The target is the addiction module toxin RelE from Phyllobacterium zundukense.

Target sequence: MKQLKFLGDSIKRLRDFPAFARQDAGYQLDKVQRGEEPDDYKPMPSISRGVAEIRIWDDSGTYRLIYTAKMPDAVCVLSVFQKKTQTTRAQEIRLA

Starting minibinder, the first reference: DAFVDILKKALKNPKLMKDFREQLSDIEILLKNGDPEFYESVKKSVKDMMKEALKYAIETGSKEAKEFLKYLYKLMKKVEEEEEKAEEANQ

Co-folded model of the target and the binder:
Amino acid sequence: MKQLKFLGDSIKRLRDFPAFARQDAGYQLDKVQRGEEPDDYKPMPSISRGVAEIRIWDDSGTYRLIYTAKMPDAVCVLSVFQKKTQTTRAQEIRLA
Amino acid sequence: DAFVDILKKALKNPKLMKDFREQLSDIEILLKNGDPEFYESVKKSVKDMMKEALKYAIETGSKEAKEFLKYLYKLMKKVEEEEEKAEEANQ
């Protein structure tokens, strides 16, 4: 079973997830630590093989964990974030 | 810092260092689409790794640790460049 490692302070973002999202993220990461696939994930081959994004669905929104399991003894969580629900940047560009 | 734990092992194991450098290369690619918290997380990890690599280089004279320090310096500059580009795009 691989250890779980977080880049910088990214674990703080995970701890700030709403309770269900945090619990589901932990469950999915535990599966990856055992060598299993998350329930809902997207491989990211544009970065490299073995990098993937775990998708977490919650009433408050959608959350993402980008991880890699390239290290023999660790699953490394590289990025933790909530996906934006607006296209404000596109609107600003159009108005310019 | 969890990445310092990995670095400590990798400084003693060339195969593990190869895997770790590939992981850091993945982080470099992710910088292009990062957000402010991601950039801060990378900077924190790089700073912590620089401290450990320097300590190891002083204690052991390791050329590999010195070369890794040079890489970390370049990585920090790249993070700062991508952070600035992301800030400008967000205006």

All structures here are computer models, and all effects on binding are predicted from them rather than measured.

## Mutant 1

Problem: Binder Asp5 forms a salt bridge with target Lys5, and binder Asp19 lies against target Met71. Does p.Asp5Glu/p.Asp19Ile compromise predicted recognition?

Solution: No, predicted recognition improves greatly, and this becomes the reference. Binder Glu5 only grazes target Lys5, while Ile19 meets target Lys70 and Met71. Binder Ile6 also replaces Phe20 against that methionine. Nonpolar cover probably suits methionine better than a carboxylate does, though neither mutation is tested alone.

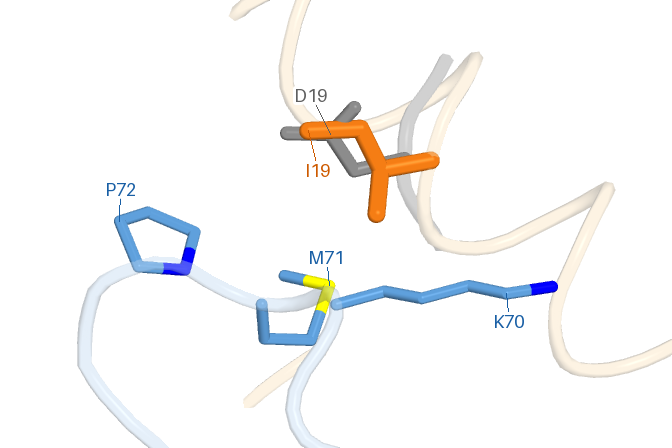
p.Asp19Ile beside target Lys70, Met71 and Pro72, with the old side chain gray, the new one orange and target residues blue. Here and below, any dashes link polar atoms that lie close in one sampled model; the discussion ignores those that don't recur across predictions.

## Mutant 2

Problem: Binder Gln23 touches target Thr68 and Cys76. Binder Asp26 contacts target Ile47 and Val51, hydrogen-bonds to Ser48 and pairs with Lys70. Is p.Gln23Tyr/p.Asp26Phe bad news for modelled binding?

Solution: Yes, modelled binding suffers badly. No reliable pose emerges, perhaps because two rings overcrowd this face of the binder's second helix.

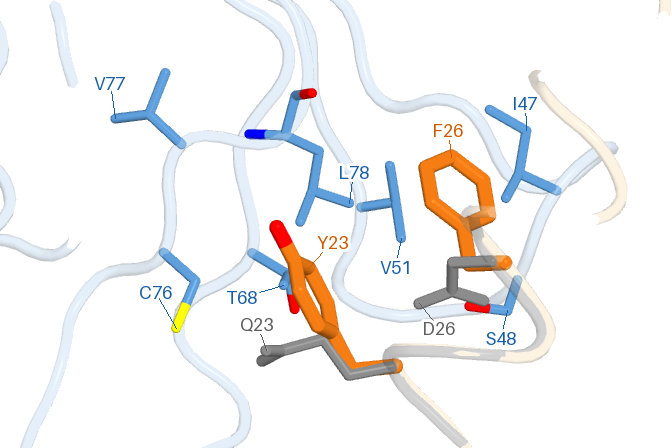
p.Gln23Tyr/p.Asp26Phe overlaid on the reference pose, near target Ile47, Ser48, Thr68 and Cys76.

## Mutant 3

Problem: Binder Glu22 brushes target Lys70, and binder Asp35 forms a salt bridge with target Arg13. Does p.Glu22Tyr/p.Asp35Gln leave predicted binding intact?

Solution: No, it severely impairs predicted binding. Tyr22 rests on target Lys70 and Gln35 on target Phe81. Losing the loop's salt bridge may be costly, but the tyrosine could also be responsible.

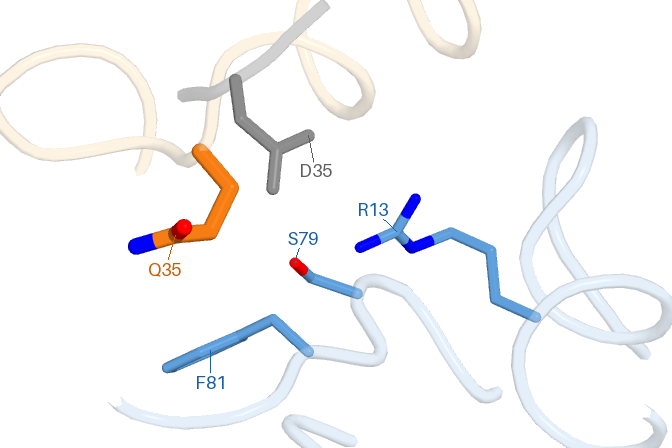
p.Asp35Gln with target Arg13, Ser79 and Phe81.

## Mutant 4

Problem: Binder Phe38 contacts target Leu7 and Ser79, and binder Lys44 lies along target Gly8 and Asp9. Is the computed effect of p.Phe38Tyr/p.Lys44Asn on affinity positive, negative or null?

Solution: The computed effect is strongly negative. Without a dependable pose, the cause is uncertain: the added hydroxyl may fit poorly, or asparagine may fall short of the target loop.

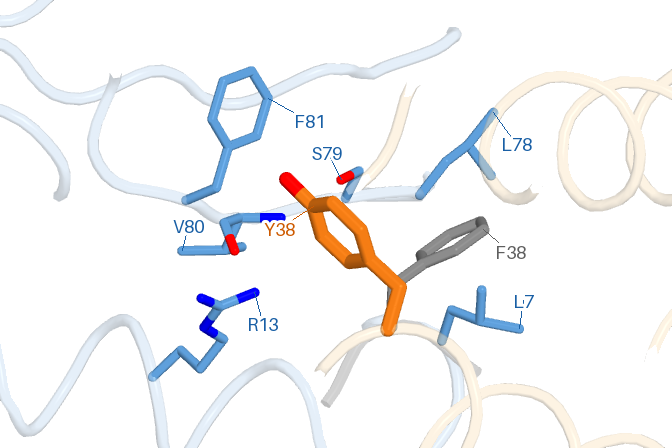
p.Phe38Tyr overlaid on the reference pose, near target Leu7, Arg13 and Ser79.

## Mutant 5

Problem: Binder Glu5 hardly reaches target Lys5. Would p.Glu5Tyr be expected to mature affinity?

Solution: No, it sharply erodes predicted affinity. Tyr5 hydrogen-bonds to target Gln3 and Asp73 and leans on Lys5. However, binder Phe3 trades target Phe6 and Cys76 for Leu78, and binder Ile6 leaves target Lys5. This disturbed packing may outweigh the new bonds.

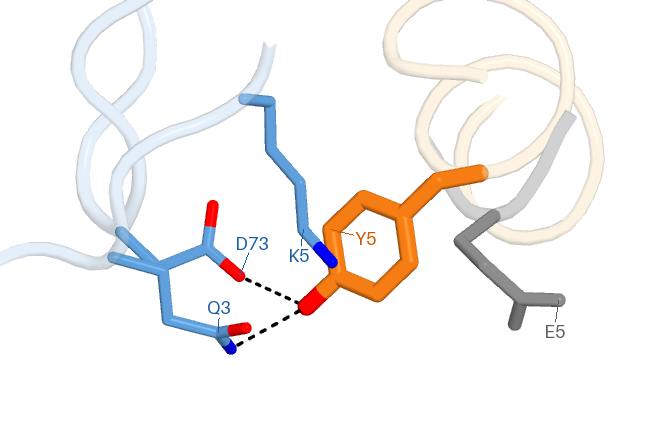
p.Glu5Tyr with target Gln3, Lys5 and Asp73.

## Mutant 6

Problem: Binder Phe38, in the third helix, sits against target Leu7 and Ser79. Does p.Phe38Val strengthen or weaken the modelled complex?

Solution: It weakens the modelled complex greatly, leaving no convincing placement. Valine may be too short to reach the target, and its branching is less favorable in a helix.

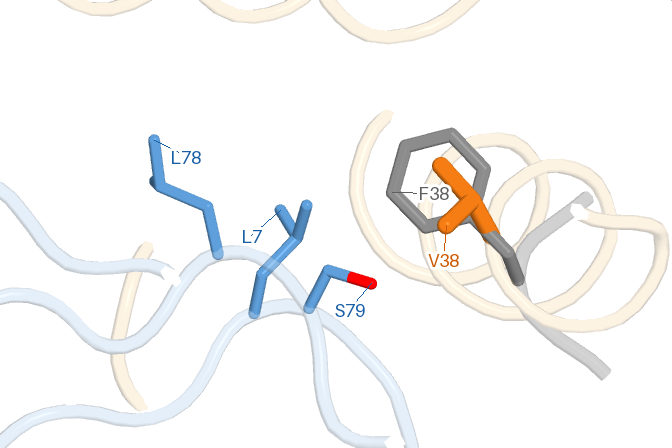
p.Phe38Val with target Leu7, Leu78 and Ser79.

## Mutant 7

Problem: Binder Ala2 touches target Lys5, and binder Ile27 nestles against target Leu7 and Leu78. Does p.Ala2Trp/p.Ile27Tyr compromise predicted recognition?

Solution: Yes, predicted recognition is heavily compromised, and the binder's position becomes uncertain. Both mutations add bulk against the target's strands, so either could hold the surfaces apart.

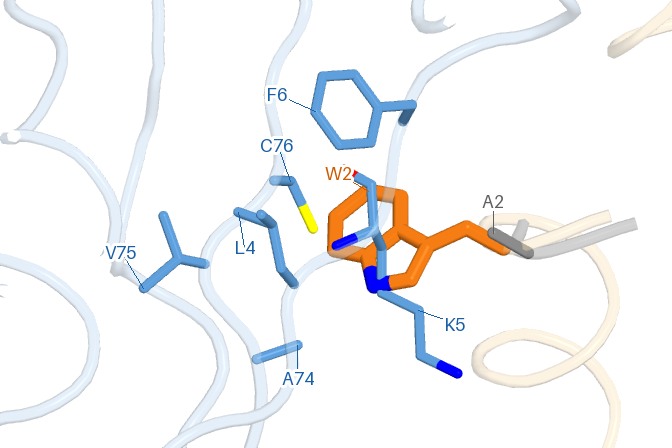
p.Ala2Trp overlaid on the reference pose, near target Lys5, Phe6 and Cys76.

## Mutant 8

Problem: Binder Lys9 makes only glancing contact with target Asp73. Is p.Lys9Arg bad news for modelled binding?

Solution: Yes, modelled binding suffers. Arg9 gains a salt bridge to target Asp73, so the contacts do not explain the decline.

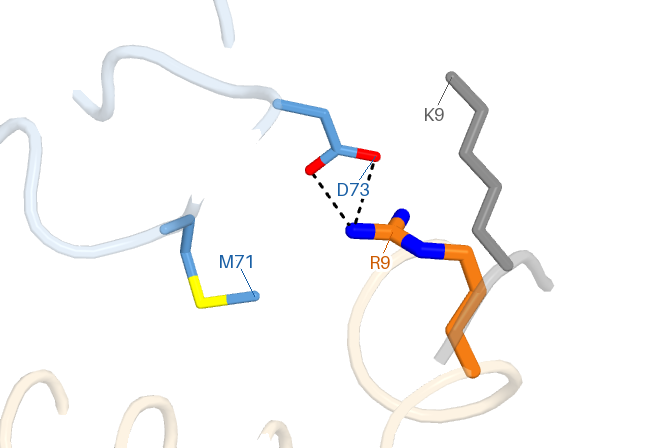
p.Lys9Arg with target Met71 and Asp73.

## Mutant 9

Problem: Binder Ala2 rests on target Lys5. Does p.Ala2Gly leave predicted binding intact?

Solution: Yes, and predicted binding improves, making this the reference. Gly2 just skims target Lys5 and Phe6, while binder Ser41 loses contact with target Gly8 and a hydrogen bond to the Asp9 backbone. These losses do not explain the gain; removing the methyl may let the first helix settle more comfortably.

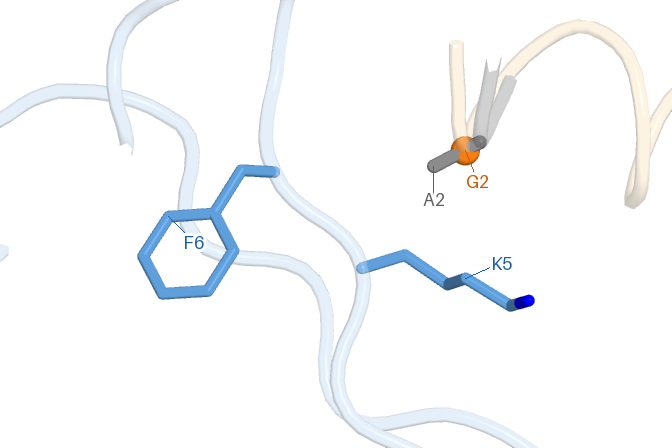
p.Ala2Gly with target Lys5 and Phe6.

## Mutant 10

Problem: Binder Phe3 contacts target Phe6, Leu7 and Cys76, and binder Ser45 hydrogen-bonds to the backbone of target Gly8. Is the computed effect of p.Phe3Ile/p.Ser45His on affinity positive, negative or null?

Solution: The prediction is strongly negative, with no trustworthy pose. Isoleucine may underfill the nonpolar patch, or histidine may be too large for serine's place beside the target backbone.

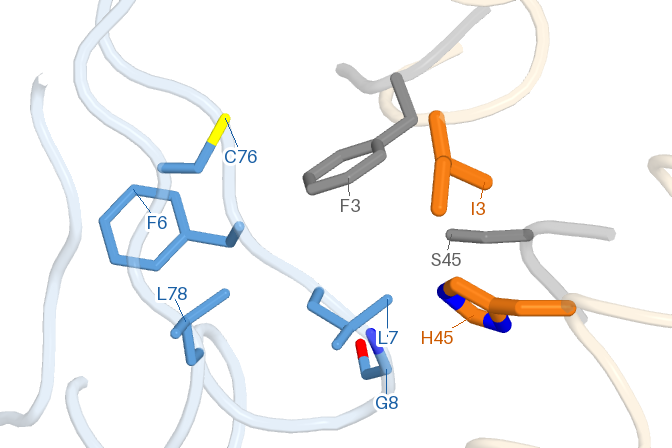
p.Phe3Ile/p.Ser45His with target Phe6, Leu7, Gly8 and Cys76.

## Mutant 11

Problem: Binder Phe38 lies against target Leu7 and Ser79. Would p.Phe38Glu be expected to mature affinity?

Solution: No, predicted affinity stays about flat, and the reference stands. The binder shifts, and Glu38 forms a salt bridge with target Lys42 while touching Phe81 and the like-charged Glu53. Binder Ile6 gains target Ala74 and Cys76. The new contacts may offset the repulsion and the missing ring.

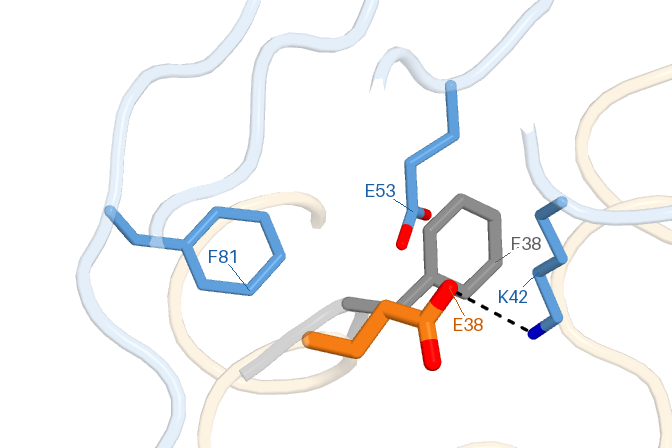
p.Phe38Glu near target Lys42, Glu53 and Phe81, with the reference binder overlaid on the new pose.

## Mutant 12

Problem: Binder Asp26 touches target Ile47 and Val51 and makes polar links to Ser48 and Lys70. Does p.Asp26Phe alone strengthen or weaken the modelled complex?

Solution: It weakens the modelled complex. Phe26 touches the same residues plus target Thr68, but without the polar links, and binder Glu22 takes up a salt bridge with target Lys70. A bulky ring probably suits this partly polar site poorly.

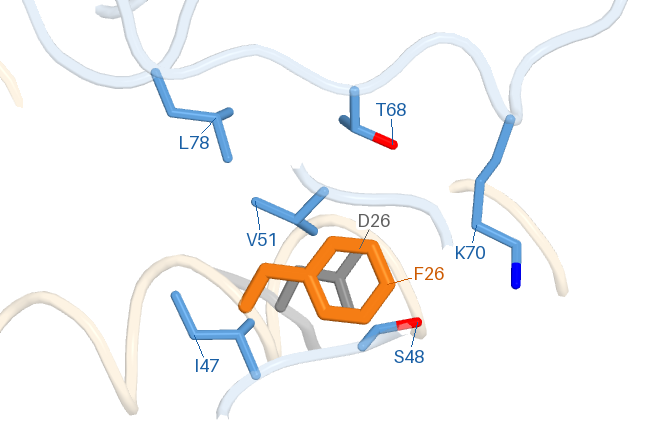
p.Asp26Phe with target Ile47, Ser48, Val51, Thr68 and Lys70.

## Mutant 13

Problem: Binder Gly2 lightly brushes target Lys5 and Phe6. Does p.Gly2Phe compromise predicted recognition?

Solution: Yes, predicted recognition is severely compromised, and no clear binding mode appears. Together with the tryptophan and glycine results, this suggests little room at binder position 2.

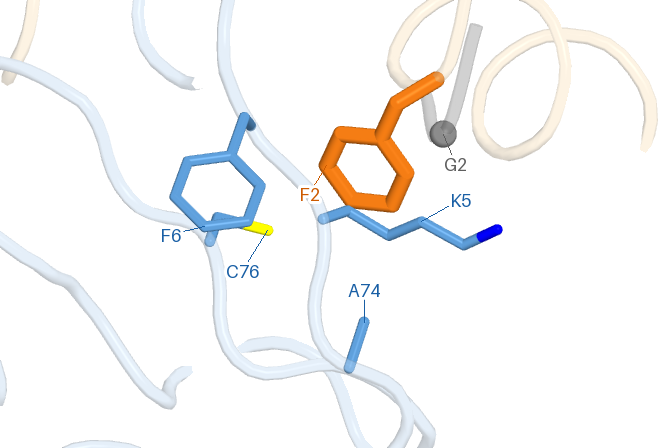
p.Gly2Phe with target Lys5, Phe6, Ala74 and Cys76.

## Mutant 14

Problem: Binder Gln23 meets target Thr68 and Cys76, while binder Ala53 has no consistent target contact. Is p.Gln23Phe/p.Ala53Val bad news for modelled binding?

Solution: Yes, modelled binding suffers greatly. Phe23 adds target Met71 and Leu78, but binder Leu16 and Ile27 lose those respective partners. The ring may displace useful packing, or Val53, still without a steady target contact, may strain the binder's fold.

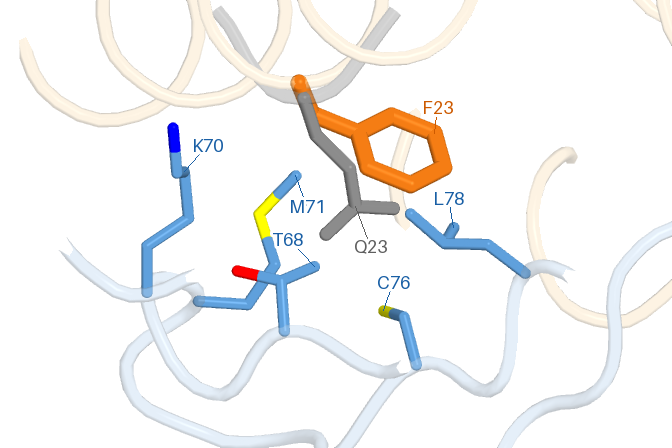
p.Gln23Phe with target Thr68, Met71, Cys76 and Leu78.

## Mutant 15

Problem: Binder Asp26 bonds with target Ser48 and Lys70, and binder Leu30 fits against target Ile47, Ile66 and Leu78. Does p.Asp26Glu/p.Leu30Tyr leave predicted binding intact?

Solution: No, it impairs predicted binding. Glu26 keeps both polar links and adds a hydrogen bond to target Thr68. Tyr30 swaps target Leu78 for Ser79, which binder Phe38 loses. Tyrosine may fit this aliphatic patch poorly, though its effect is not isolated.

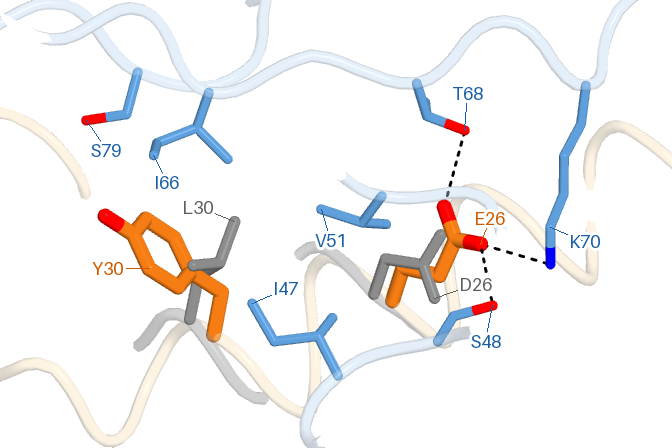
p.Asp26Glu/p.Leu30Tyr with target Ile47, Ser48, Ile66, Thr68, Lys70 and Ser79.

## Mutant 16

Problem: Binder Gln23 contacts target Thr68 and Cys76, and binder Asp26 engages target Ile47, Ser48, Val51 and Lys70. Is the computed effect of p.Gln23Ile/p.Asp26Ala on affinity positive, negative or null?

Solution: The computed effect is positive, and both mutations enter the reference. Ile23 lies against target Thr68 and Met71, Ala26 scarcely touches the target, and binder Glu22 pairs with target Lys70. Compact nonpolar packing may help while the substitute salt bridge covers for aspartate, but neither mutation can be credited alone.

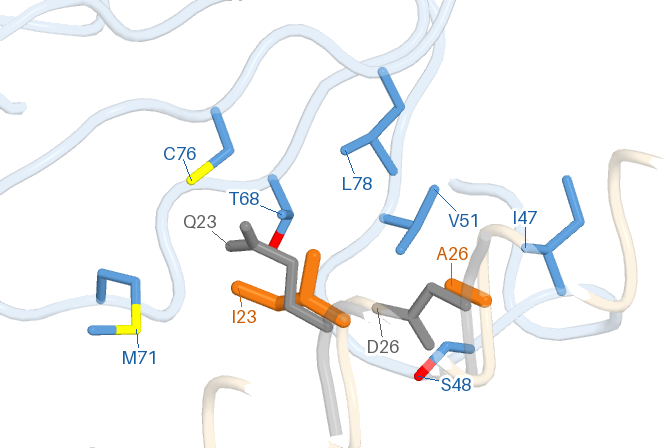
p.Gln23Ile/p.Asp26Ala with target Ile47, Ser48, Val51, Thr68 and Met71.

## Mutant 17

Problem: Binder Phe20 grazes target Met71, and binder Ile27 sits against target Leu7 and Leu78. Would p.Phe20Arg/p.Ile27Ala be expected to mature affinity?

Solution: No, predicted affinity erodes steeply, and the binder cannot be placed reliably. Alanine may leave a gap over the leucines, or arginine may bring charge into nonpolar surroundings.

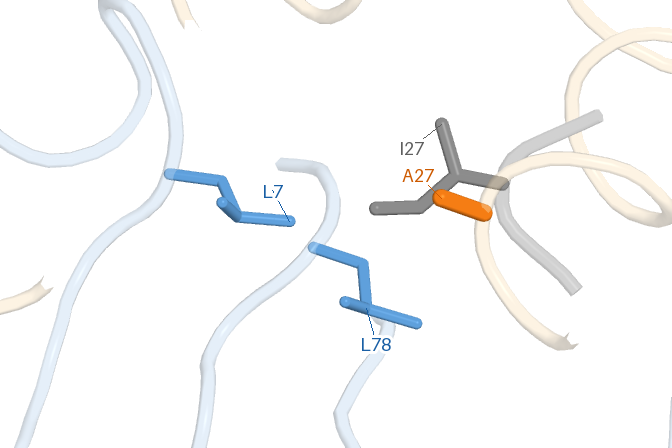
p.Ile27Ala with target Leu7 and Leu78.

## Mutant 18

Problem: Binder Ala26 skims target Ile47, Ser48 and Val51, and binder Ile29 rests on target Ile47. Does p.Ala26Glu/p.Ile29Leu strengthen or weaken the modelled complex?

Solution: It does neither appreciably in the prediction, so the reference stays. Glu26 hydrogen-bonds to target Ser48 and pairs with Lys70, while Leu29 retains target Ile47. The polar links may merely repay the cost of stripping water from the carboxylate.

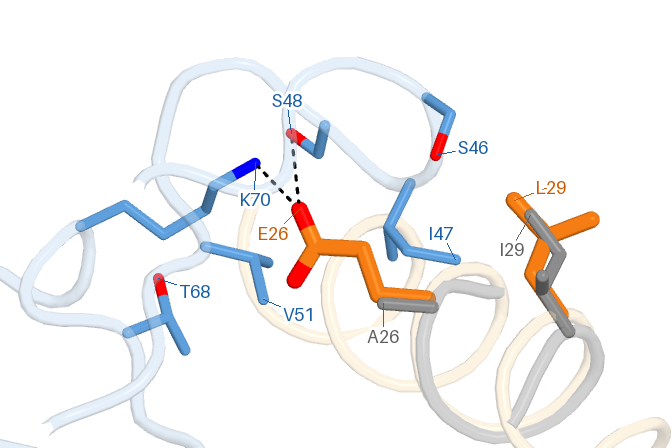
p.Ala26Glu/p.Ile29Leu with target Ile47, Ser48, Val51 and Lys70.

## What the predictions favor

The best design overall is mutant 16, which carries p.Ala2Gly/p.Asp5Glu/p.Asp19Ile/p.Gln23Ile/p.Asp26Ala and is predicted to bind far better than the start.

Final sequence: DGFVEILKKALKNPKLMKIFREILSAIEILLKNGDPEFYESVKKSVKDMMKEALKYAIETGSKEAKEFLKYLYKLMKKVEEEEEKAEEANQ

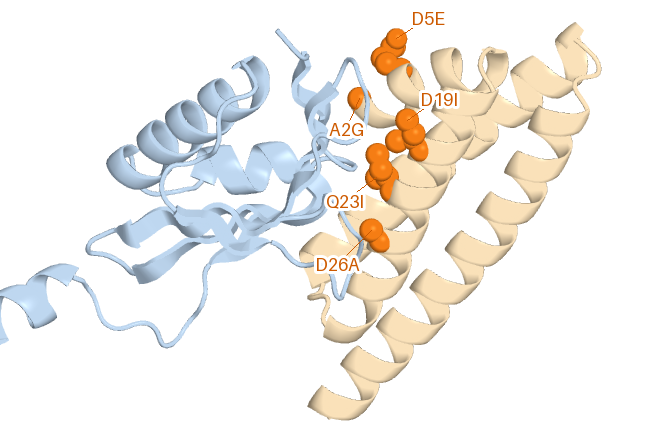
The whole final complex, with the target pale blue, the binder pale orange and side chains that differ from the start as orange spheres.

The predictions favor an aliphatic face on the binder's second helix: Ile19 and Ile23 around target Met71, Ile27 over target Leu7 and Leu78, and Leu30 against target Ile47, Ile66 and Leu78. Binder Phe3 and Phe38 flank this face, although glutamate at 38 does about as well in a shifted pose.

Around that core, the best model keeps binder Glu22 paired with target Lys70, binder Asp35 and Glu37 with target Arg13, and the small binder Ser45 bonded to the target Gly8 backbone. Glycine is favored at binder position 2, and either alanine or glutamate appears acceptable at 26.

The predictions argue against aromatic rings at binder positions 2, 5 and 26, valine at 38 and arginine at 9. Rings at 23, 27 and 30 also look unfavorable, though only paired mutations test them. An extra hydrogen bond or salt bridge does not reliably raise predicted affinity, so avoid trading established nonpolar packing for one.